Substitutions in a minibinder for a Palleronia Hpt domain protein

The starting design is an 88-residue helical minibinder that rests its first and fourth helices against an Hpt domain protein from Palleronia. All structures and binding outcomes here are computed predictions, not measurements.

Target: MIDDTPLIDMQRLAEMRDDFGAEILPELHALFVSEAAVLVERIGAEDGADLVPLVHTLKGSAQTMGMARLVLVCKQAETALHEGRKTDPAMIAHLVEQSADAFAGECGCQIRNSDKIGSAVMSR

Starting design: QALREIERSVRLFERIVERLGKNRFDEEIQEKLVERFIESLRRLDELDIEELEEAFAEFVAELLPDGDDDDVQALVSIFRMALFRARQ

Predicted complex (target, then binder):
Amino acid sequence: MIDDTPLIDMQRLAEMRDDFGAEILPELHALFVSEAAVLVERIGAEDGADLVPLVHTLKGSAQTMGMARLVLVCKQAETALHEGRKTDPAMIAHLVEQSADAFAGECGCQIRNSDKIGSAVMSR
Amino acid sequence: QALREIERSVRLFERIVERLGKNRFDEEIQEKLVERFIESLRRLDELDIEELEEAFAEFVAELLPDGDDDDVQALVSIFRMALFRARQ
């Protein structure tokens, strides 16, 4: 399921482009990156039940941005947490970075290598 | 400083509402959505973003009872992300 799911749902991205206009997509990208950087940092620092609201919020943001693979991984992480199993914060952080980069590539945004979400979390 | 970030967030939300509202809902509804965002910014000291998000979702459901689910979800999520950035 995850390996069959694209990073970006291109039909959703086309709908976003039509709805918001291509010029708004970089601003939506910036909003996502701003929140996701903090969520990823907290997900790497928190444990157990305290992760659930963080993962839930990340899932909602990913849904809005059409980041289909990240949505699926967040759903699986929520299920694991409800069953008392551990998640993989590094994998989530990496996927957030991949998803943000893929979105930026589709909307023409530029992302500096040193400002990538995963790098920011590790660099703190 | 904080005032500049608030102004940027308000302008961005206005643009998003205007674009999403084109041919979907009238200017009166657009104004109400933006006014609610500004009011929510003022209440960040009193309420958590999650509380403001939930209240906004209820407000949108009242304003747009037949609204497309994807549009409603996008409005609510963008509302939260914009509040989050403005508080930073």
């Amino acid at each position: 399921m995850i390996d069959d799911t694209p990073l970006i749902d291109m039909q959703r991205l086309a709908e976003m482009r039509d709805d918001f206009g291509a010029e708004i997509l970089p601003e939506l990208h910036a909003l996502f990156v701003s929140e996701a950087a903090v969520l990823v940092e907290r997900i790497g620092a928190e444990d157990g039940a305290d992760l659930v609201p963080l993962v839930h919020t990340l899932k909602g943001s990913a849904q809005t941005m059409g980041m289909a693979r990240l949505v699926l991984v967040c759903k699986q992480a929520e299920t694991a947490l409800h069953e008392g199993r551990k998640t993989d914060p590094a994998m989530i952080a990496h996927l957030v970075e991949q998803s943000a980069d893929a979105f930026a590539g589709e909307c023409g945004c530029q992302i500096r290598n040193s400002d990538k979400i995963g790098s920011a979390v590790m660099s703190r | 400083q904080a005032l500049r970030e608030i102004e940027r967030s308000v302008r961005l939300f206005e643009r998003i509402v205007e674009r999403l509202g084109k041919n979907r809902f009238d200017e009166e509804i657009q104004e109400k959505l933006v006014e609610r965002f500004i009011e929510s910014l003022r209440r960040l000291d009193e309420l958590d973003i999650e509380e403001l998000e939930e209240a906004f979702a209820e407000f949108v459901a009242e304003l747009l009872p037949d609204g497309d689910d994807d549009d409603v979800q996008a409005l609510v999520s963008i509302f939260r992300m914009a509040l989050f950035r403005a508080r930073q």

Binder helix 1 lies along target Phe20, Ile24, Glu27 and Leu31, while helix 4 runs from target Thr64 across Leu28 and Phe32 to Glu35 and Val38. Binder arginines form salt bridges with the surrounding acidic residues. Each substitution is made in the binder, and each variant is compared with the reference, the best design so far.

1. Q: If Met81→Leu were made in helix 4, would predicted binding suffer?

A: Yes, greatly. Methionine lies against target Leu31 and Phe32. Leucine keeps Leu31 but trades Phe32 for Glu35, and binder Arg80 loses its hydrogen bond to target Ser61. Reaching Phe32 probably takes a long, flexible side chain.

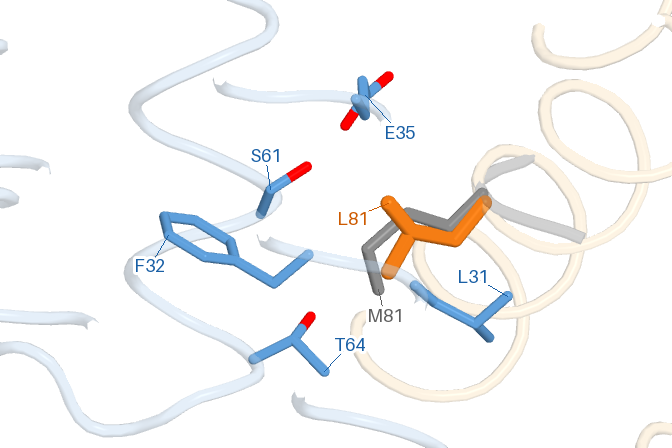
Met81→Leu near target Leu31, Phe32 and Glu35, with the old side chain gray, the new one orange and target residues blue. These views use one predicted model apiece and draw its polar contacts as dashes; a bond that most other predictions lack is treated as absent in the text.

2. Q: Would Leu20→His in helix 1, with Arg24→His in the following loop, bind better or worse?

A: Worse, by prediction. His20 still meets target Phe20, but His24 only grazes target Asp19, where arginine forms a salt bridge. Either the lost charge pair or the added polarity beside the target's ring could be responsible.

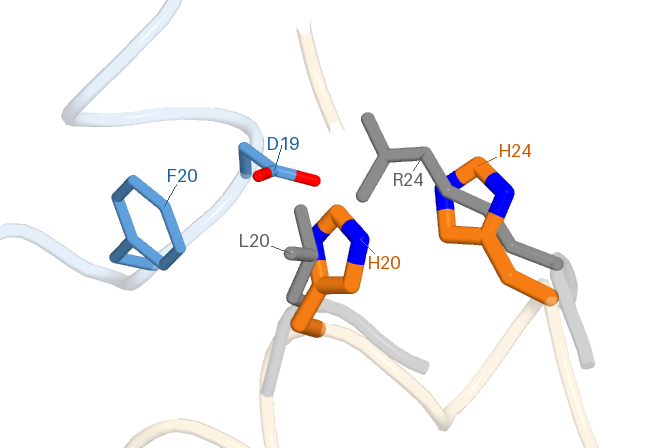
Leu20→His and Arg24→His near target Asp19 and Phe20.

3. Q: Does Phe84→Leu, in helix 4, make this a weaker binder?

A: Yes, it is predicted to be much weaker. The ring covers target Glu35 and Val38, whereas leucine reaches only Glu35. The binder shifts, and its Leu12 slides from target Glu27 and Leu31 to Leu28. The ring may help anchor the whole pose.

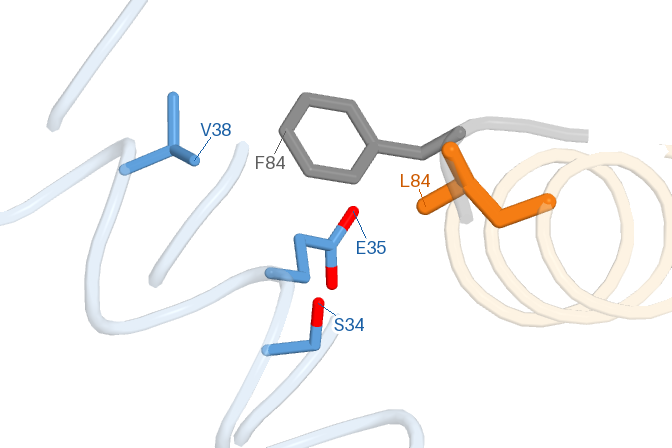
Phe84→Leu near target Ser34, Glu35 and Val38.

4. Q: Would binding suffer with Ile16→Leu in helix 1?

A: Yes, the predicted loss is large. The side chain keeps target Phe20 but exchanges Ile24 for Leu28, and binder Arg15 loses its salt bridge to target Glu27. Since the two residues are equal in size, shape is the likely cause.

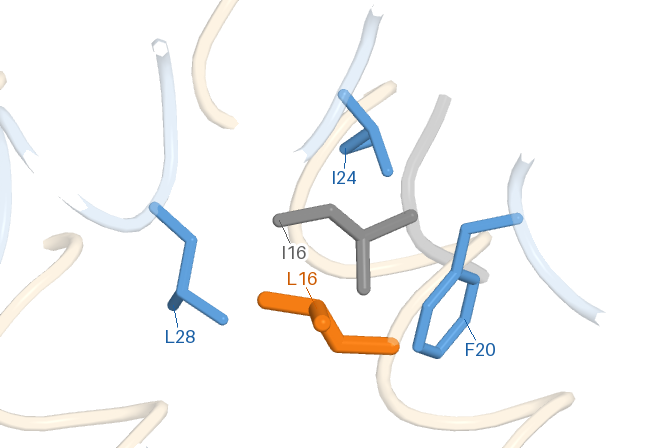
Ile16→Leu near target Phe20, Ile24 and Leu28.

5. Q: Would Leu20→Ser bind better or worse than the reference?

A: Far worse, in the model. Leucine rests against target Phe20, while serine merely brushes target Asp19. A small polar group probably leaves that hydrophobic ring poorly covered.

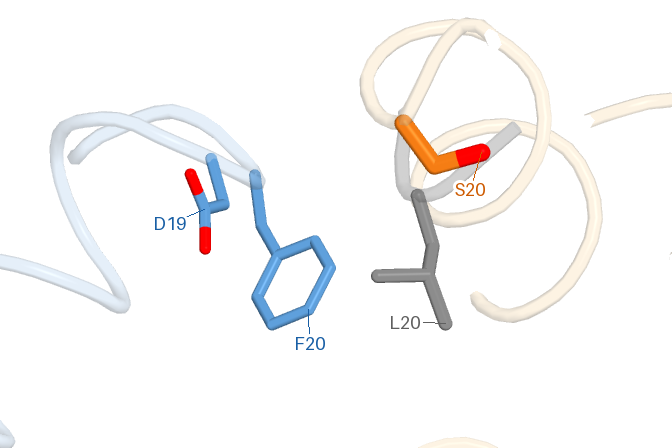
Leu20→Ser near target Asp19 and Phe20.

6. Q: Do Arg15→Pro in helix 1 and Ile78→Val in helix 4 weaken binding?

A: Yes, sharply, according to the prediction. Proline meets target Phe20, giving up arginine's contact with Ile24 and salt bridge to Glu27. Isoleucine touches target Phe20, Leu28 and Thr64, but valine only skims Thr64. Helix distortion by proline and lost hydrophobic contact are both plausible causes.

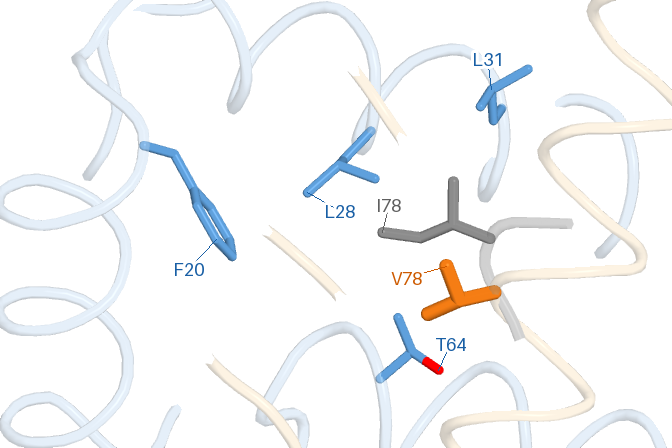
Ile78→Val near target Phe20, Leu28, Leu31 and Thr64.

7. Q: If Lys22→Glu were made in the loop after helix 1, would binding suffer?

A: No, it is predicted to hold steady. Neither residue makes lasting contact with the target, which may be why the charge reversal is tolerated. Elsewhere, target Glu27 swaps binder Arg15 for Arg8 and Arg85.

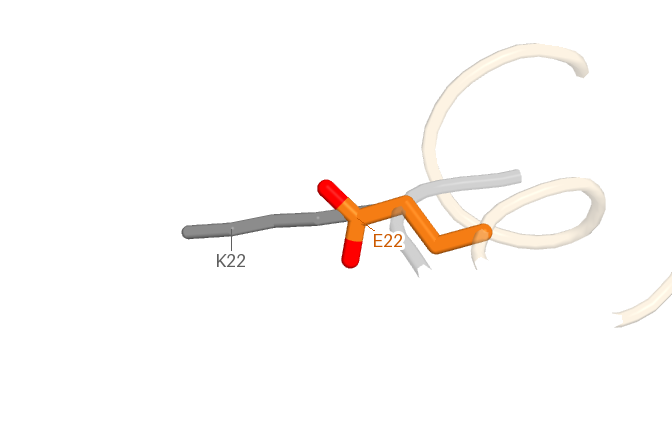
Lys22→Glu, with no target residue close enough to draw.

8. Q: Would Ile78→Val with Phe84→Tyr bind better or worse?

A: Far worse, as modelled. Tyrosine keeps the ring's contacts with target Glu35 and Val38, but valine again loses isoleucine's close fit, and the salt bridges from binder Arg15 and Arg24 disappear. Valine is a suspect, though tyrosine's added hydroxyl cannot be excluded.

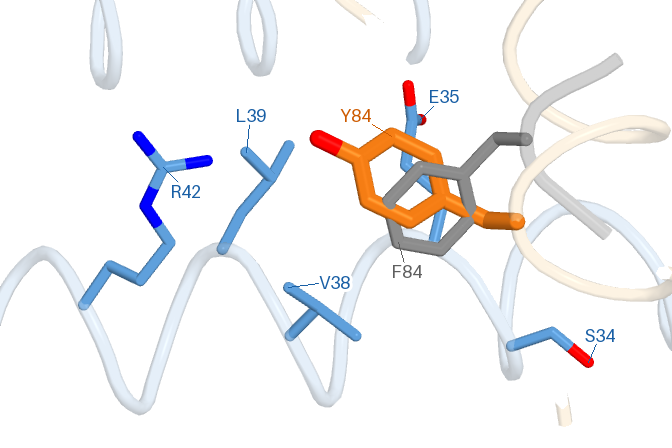
Phe84→Tyr near target Glu35, Val38 and Arg42.

9. Q: Does Leu12→Trp, in helix 1, give a weaker binder?

A: Yes, a weaker one is predicted. Tryptophan retains leucine's contacts with target Glu27 and Leu31, adds Leu28 and hydrogen-bonds to Glu27. These gains do not explain the decline.

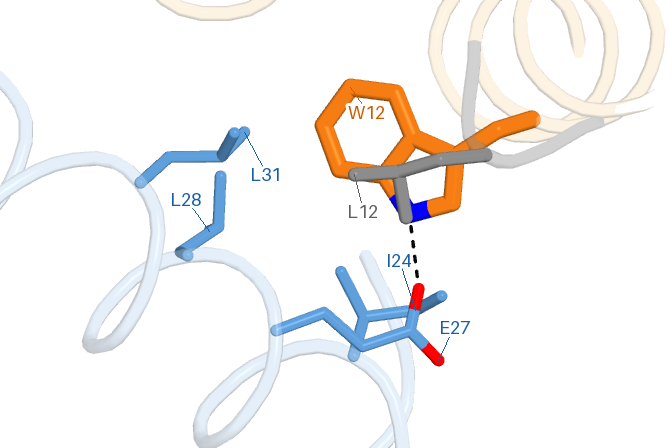
Leu12→Trp near target Glu27, Leu28 and Leu31.

10. Q: If Arg80→Asn and Met81→Asn were made in helix 4, would binding suffer?

A: Yes, predicted binding falls steeply, and the binder cannot be placed reliably. Arginine offers a salt bridge to target Glu35, a hydrogen bond to Ser61 and contact with Thr57; methionine covers target Leu31 and Phe32. Short, neutral, polar asparagine seems unsuited to either role, though the effects cannot be separated.

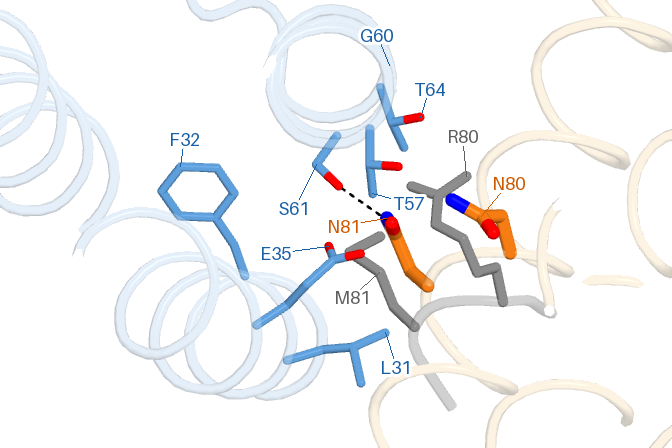
Arg80→Asn and Met81→Asn near target Leu31, Phe32, Glu35 and Ser61.

11. Q: Would Ala74→Asn, in helix 4, bind better or worse?

A: Better than the reference, by prediction. Alanine hardly reaches target Phe20 and Thr64, whereas asparagine settles against Thr64 and hydrogen-bonds to it. That polar pairing probably outweighs binder Ile78 losing touch with target Phe20. This variant becomes the reference.

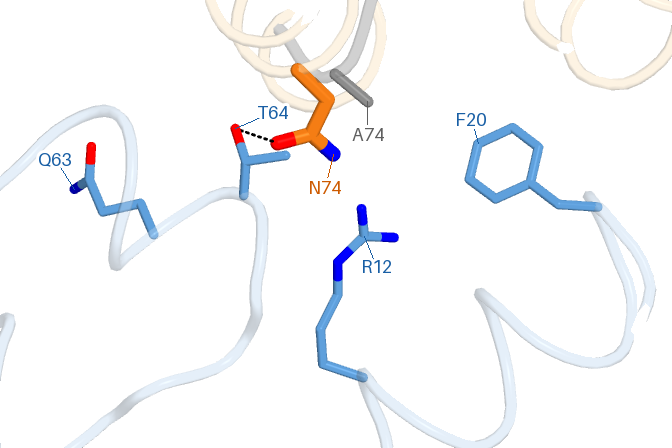
Ala74→Asn near target Phe20, Gln63 and Thr64.

12. Q: Does Ile16→Val weaken the binder?

A: No, it is predicted to be equivalent, so the reference stays. Both residues touch target Phe20. Valine, unlike leucine, shares isoleucine's branching next to the backbone, which may be what this site needs.

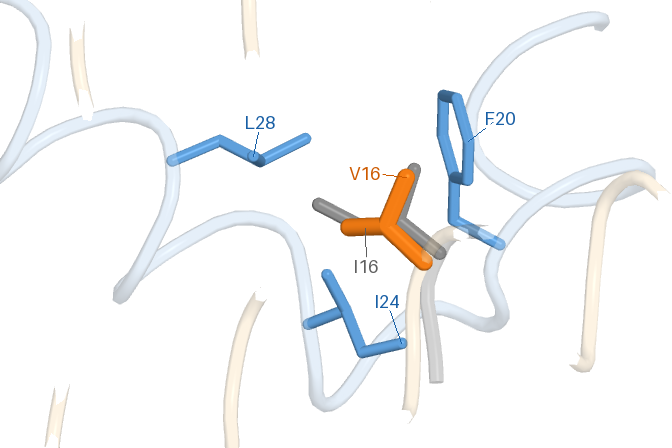
Ile16→Val near target Phe20, Ile24 and Leu28.

13. Q: Would binding suffer with Arg24→Pro and Phe84→Met?

A: Yes, it is expected to. Proline loses the salt bridge to target Asp19. Methionine keeps target Glu35 and Val38 but misses Ser34, which phenylalanine reaches in this reference. Either loss could matter.

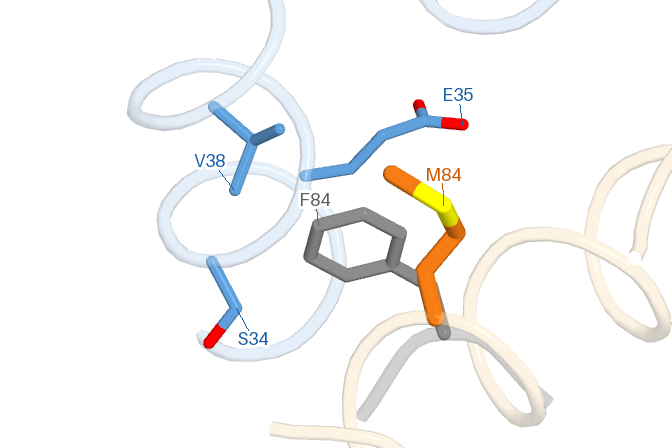
Phe84→Met near target Ser34, Glu35 and Val38.

14. Q: Would Ile78→Glu bind better or worse?

A: Far worse in the prediction, which finds no dependable placement for the binder. Isoleucine sits against target Leu28 and Thr64, and burying a negative charge there is probably costly.

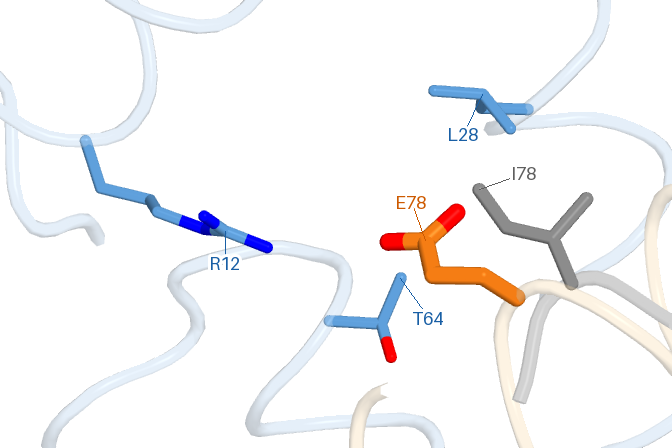
Ile78→Glu near target Arg12, Leu28 and Thr64.

15. Q: Do Leu20→Phe and, in helix 4, Ala82→Gly make a weaker binder?

A: No, the predicted binding is about equal, and neither is kept. Phenylalanine takes over leucine's contact with target Phe20, and glycine, like alanine, only grazes target Leu31. Glycine's tendency to loosen helices could mask a gain from the ring.

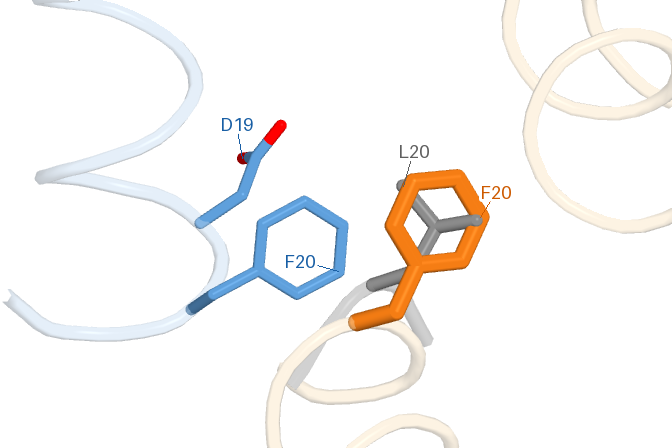
Leu20→Phe near target Asp19 and Phe20.

16. Q: If Glu50→Trp in helix 3 and Arg80→Tyr were made, would binding suffer?

A: Yes, the model predicts a large drop. Tryptophan hydrogen-bonds to target Thr57, where glutamate has no stable contact. Tyrosine touches target Glu35 and Thr57 but lacks arginine's salt bridge and its bond to Ser61. Binder Asn74 also leaves target Thr64. These lost polar links may explain the drop, though neither substitution is tested alone.

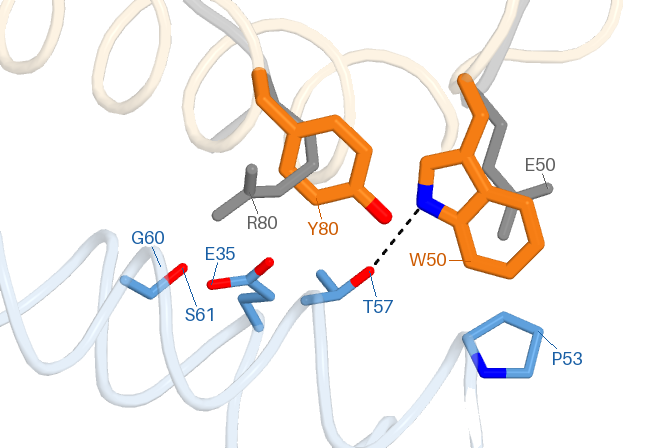
Glu50→Trp and Arg80→Tyr near target Glu35, Thr57 and Ser61.

17. Q: Would Leu20→Phe with Ala61→Arg, in helix 3, bind better or worse?

A: Better, as computed, and both substitutions enter the reference. Phenylalanine replaces leucine against target Phe20, while position 61 has no persistent target contact before or after. Binder Ile16 gains target Leu28, and binder Arg19 gains target Ile24. Ring-to-ring contact may help, but Leu20→Phe brings no gain alongside Ala82→Gly, so the credit stays with the pair.

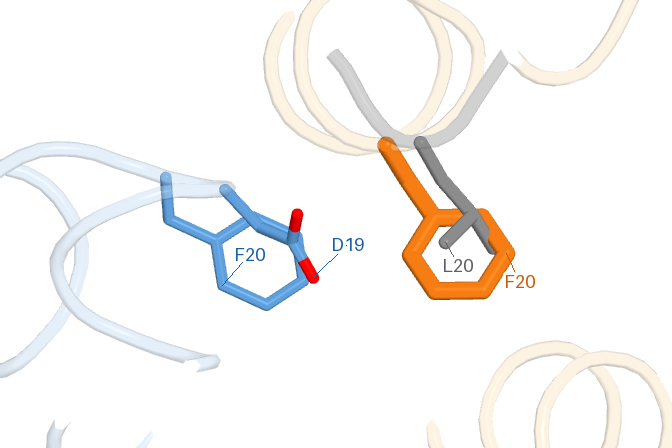
Leu20→Phe near target Asp19 and Phe20.

18. Q: Do Arg15→Glu and the loop substitution Gly67→Leu weaken binding?

A: No, they are predicted to leave it about the same and are not kept. Here Arg15 has no salt bridge to lose and only brushes target Ile24, which glutamate meets more closely. Position 67 stays clear of the target.

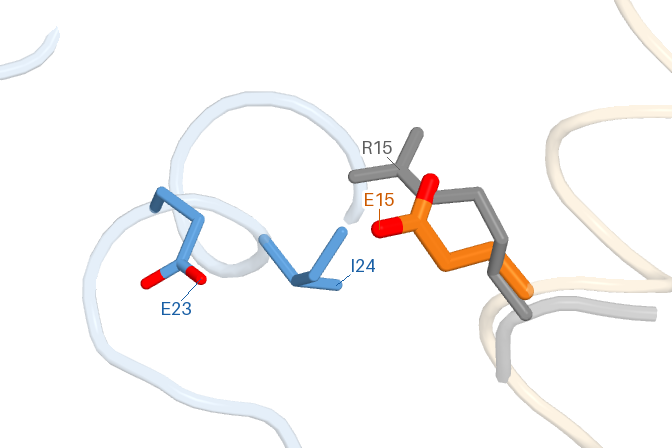
Arg15→Glu near target Glu23 and Ile24.

19. Q: If Phe84→Met and, at the chain's end, Gln88→Met were made, would binding suffer?

A: Yes, the predicted loss is large. Met84 keeps target Glu35 and Val38 but again misses Ser34. Met88 skims target Ser34 and Val38, where glutamine skims only Ser34. Losing the ring is a likely contributor, although Met88 may share the blame.

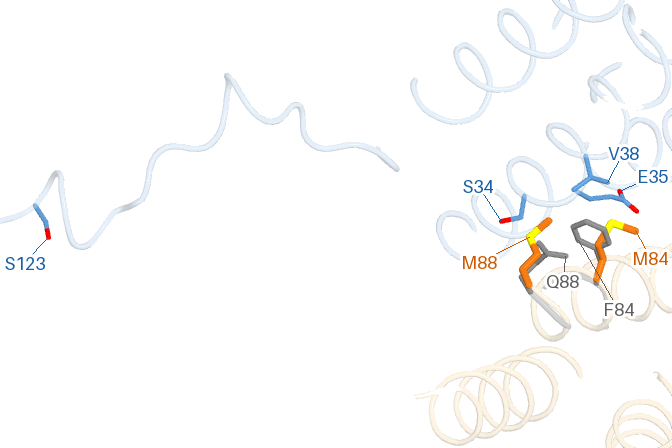
Phe84→Met and Gln88→Met near target Ser34, Glu35 and Val38.

The best design is variant 17, carrying Leu20→Phe, Ala61→Arg and Ala74→Asn. It is predicted to bind far better than the starting design, with a confidently modelled interface.

Final design: QALREIERSVRLFERIVERFGKNRFDEEIQEKLVERFIESLRRLDELDIEELEEAFAEFVRELLPDGDDDDVQNLVSIFRMALFRARQ

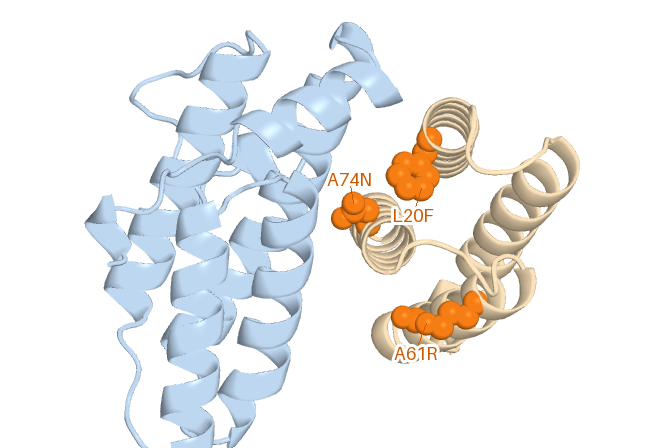
The final complex, with the target pale blue, the binder pale orange and the side chains that differ from the start as orange spheres.

The predictions favor a closely fitted hydrophobic face on helix 4: binder Ile78 against target Leu28, Met81 reaching Leu31 and Phe32, and Phe84 spanning Ser34, Glu35 and Val38. Beside it, they favor long, positive Arg80 at target Glu35 and Ser61, and the amide of Asn74 at target Thr64, which also accepts hydrogen bonds from binder Gln73 and Ser77.

On helix 1, they favor leucine over tryptophan at binder position 12, isoleucine or valine at 16, and a sizeable hydrophobic residue at 20 to cover target Phe20. The best design also keeps binder Arg19 and Arg24 paired with target Glu23 and Asp19. They disfavor polar residues at binder position 20, charge at 78, and leucine at 16, 81 or 84, where even an apparently conservative swap carries a large predicted cost.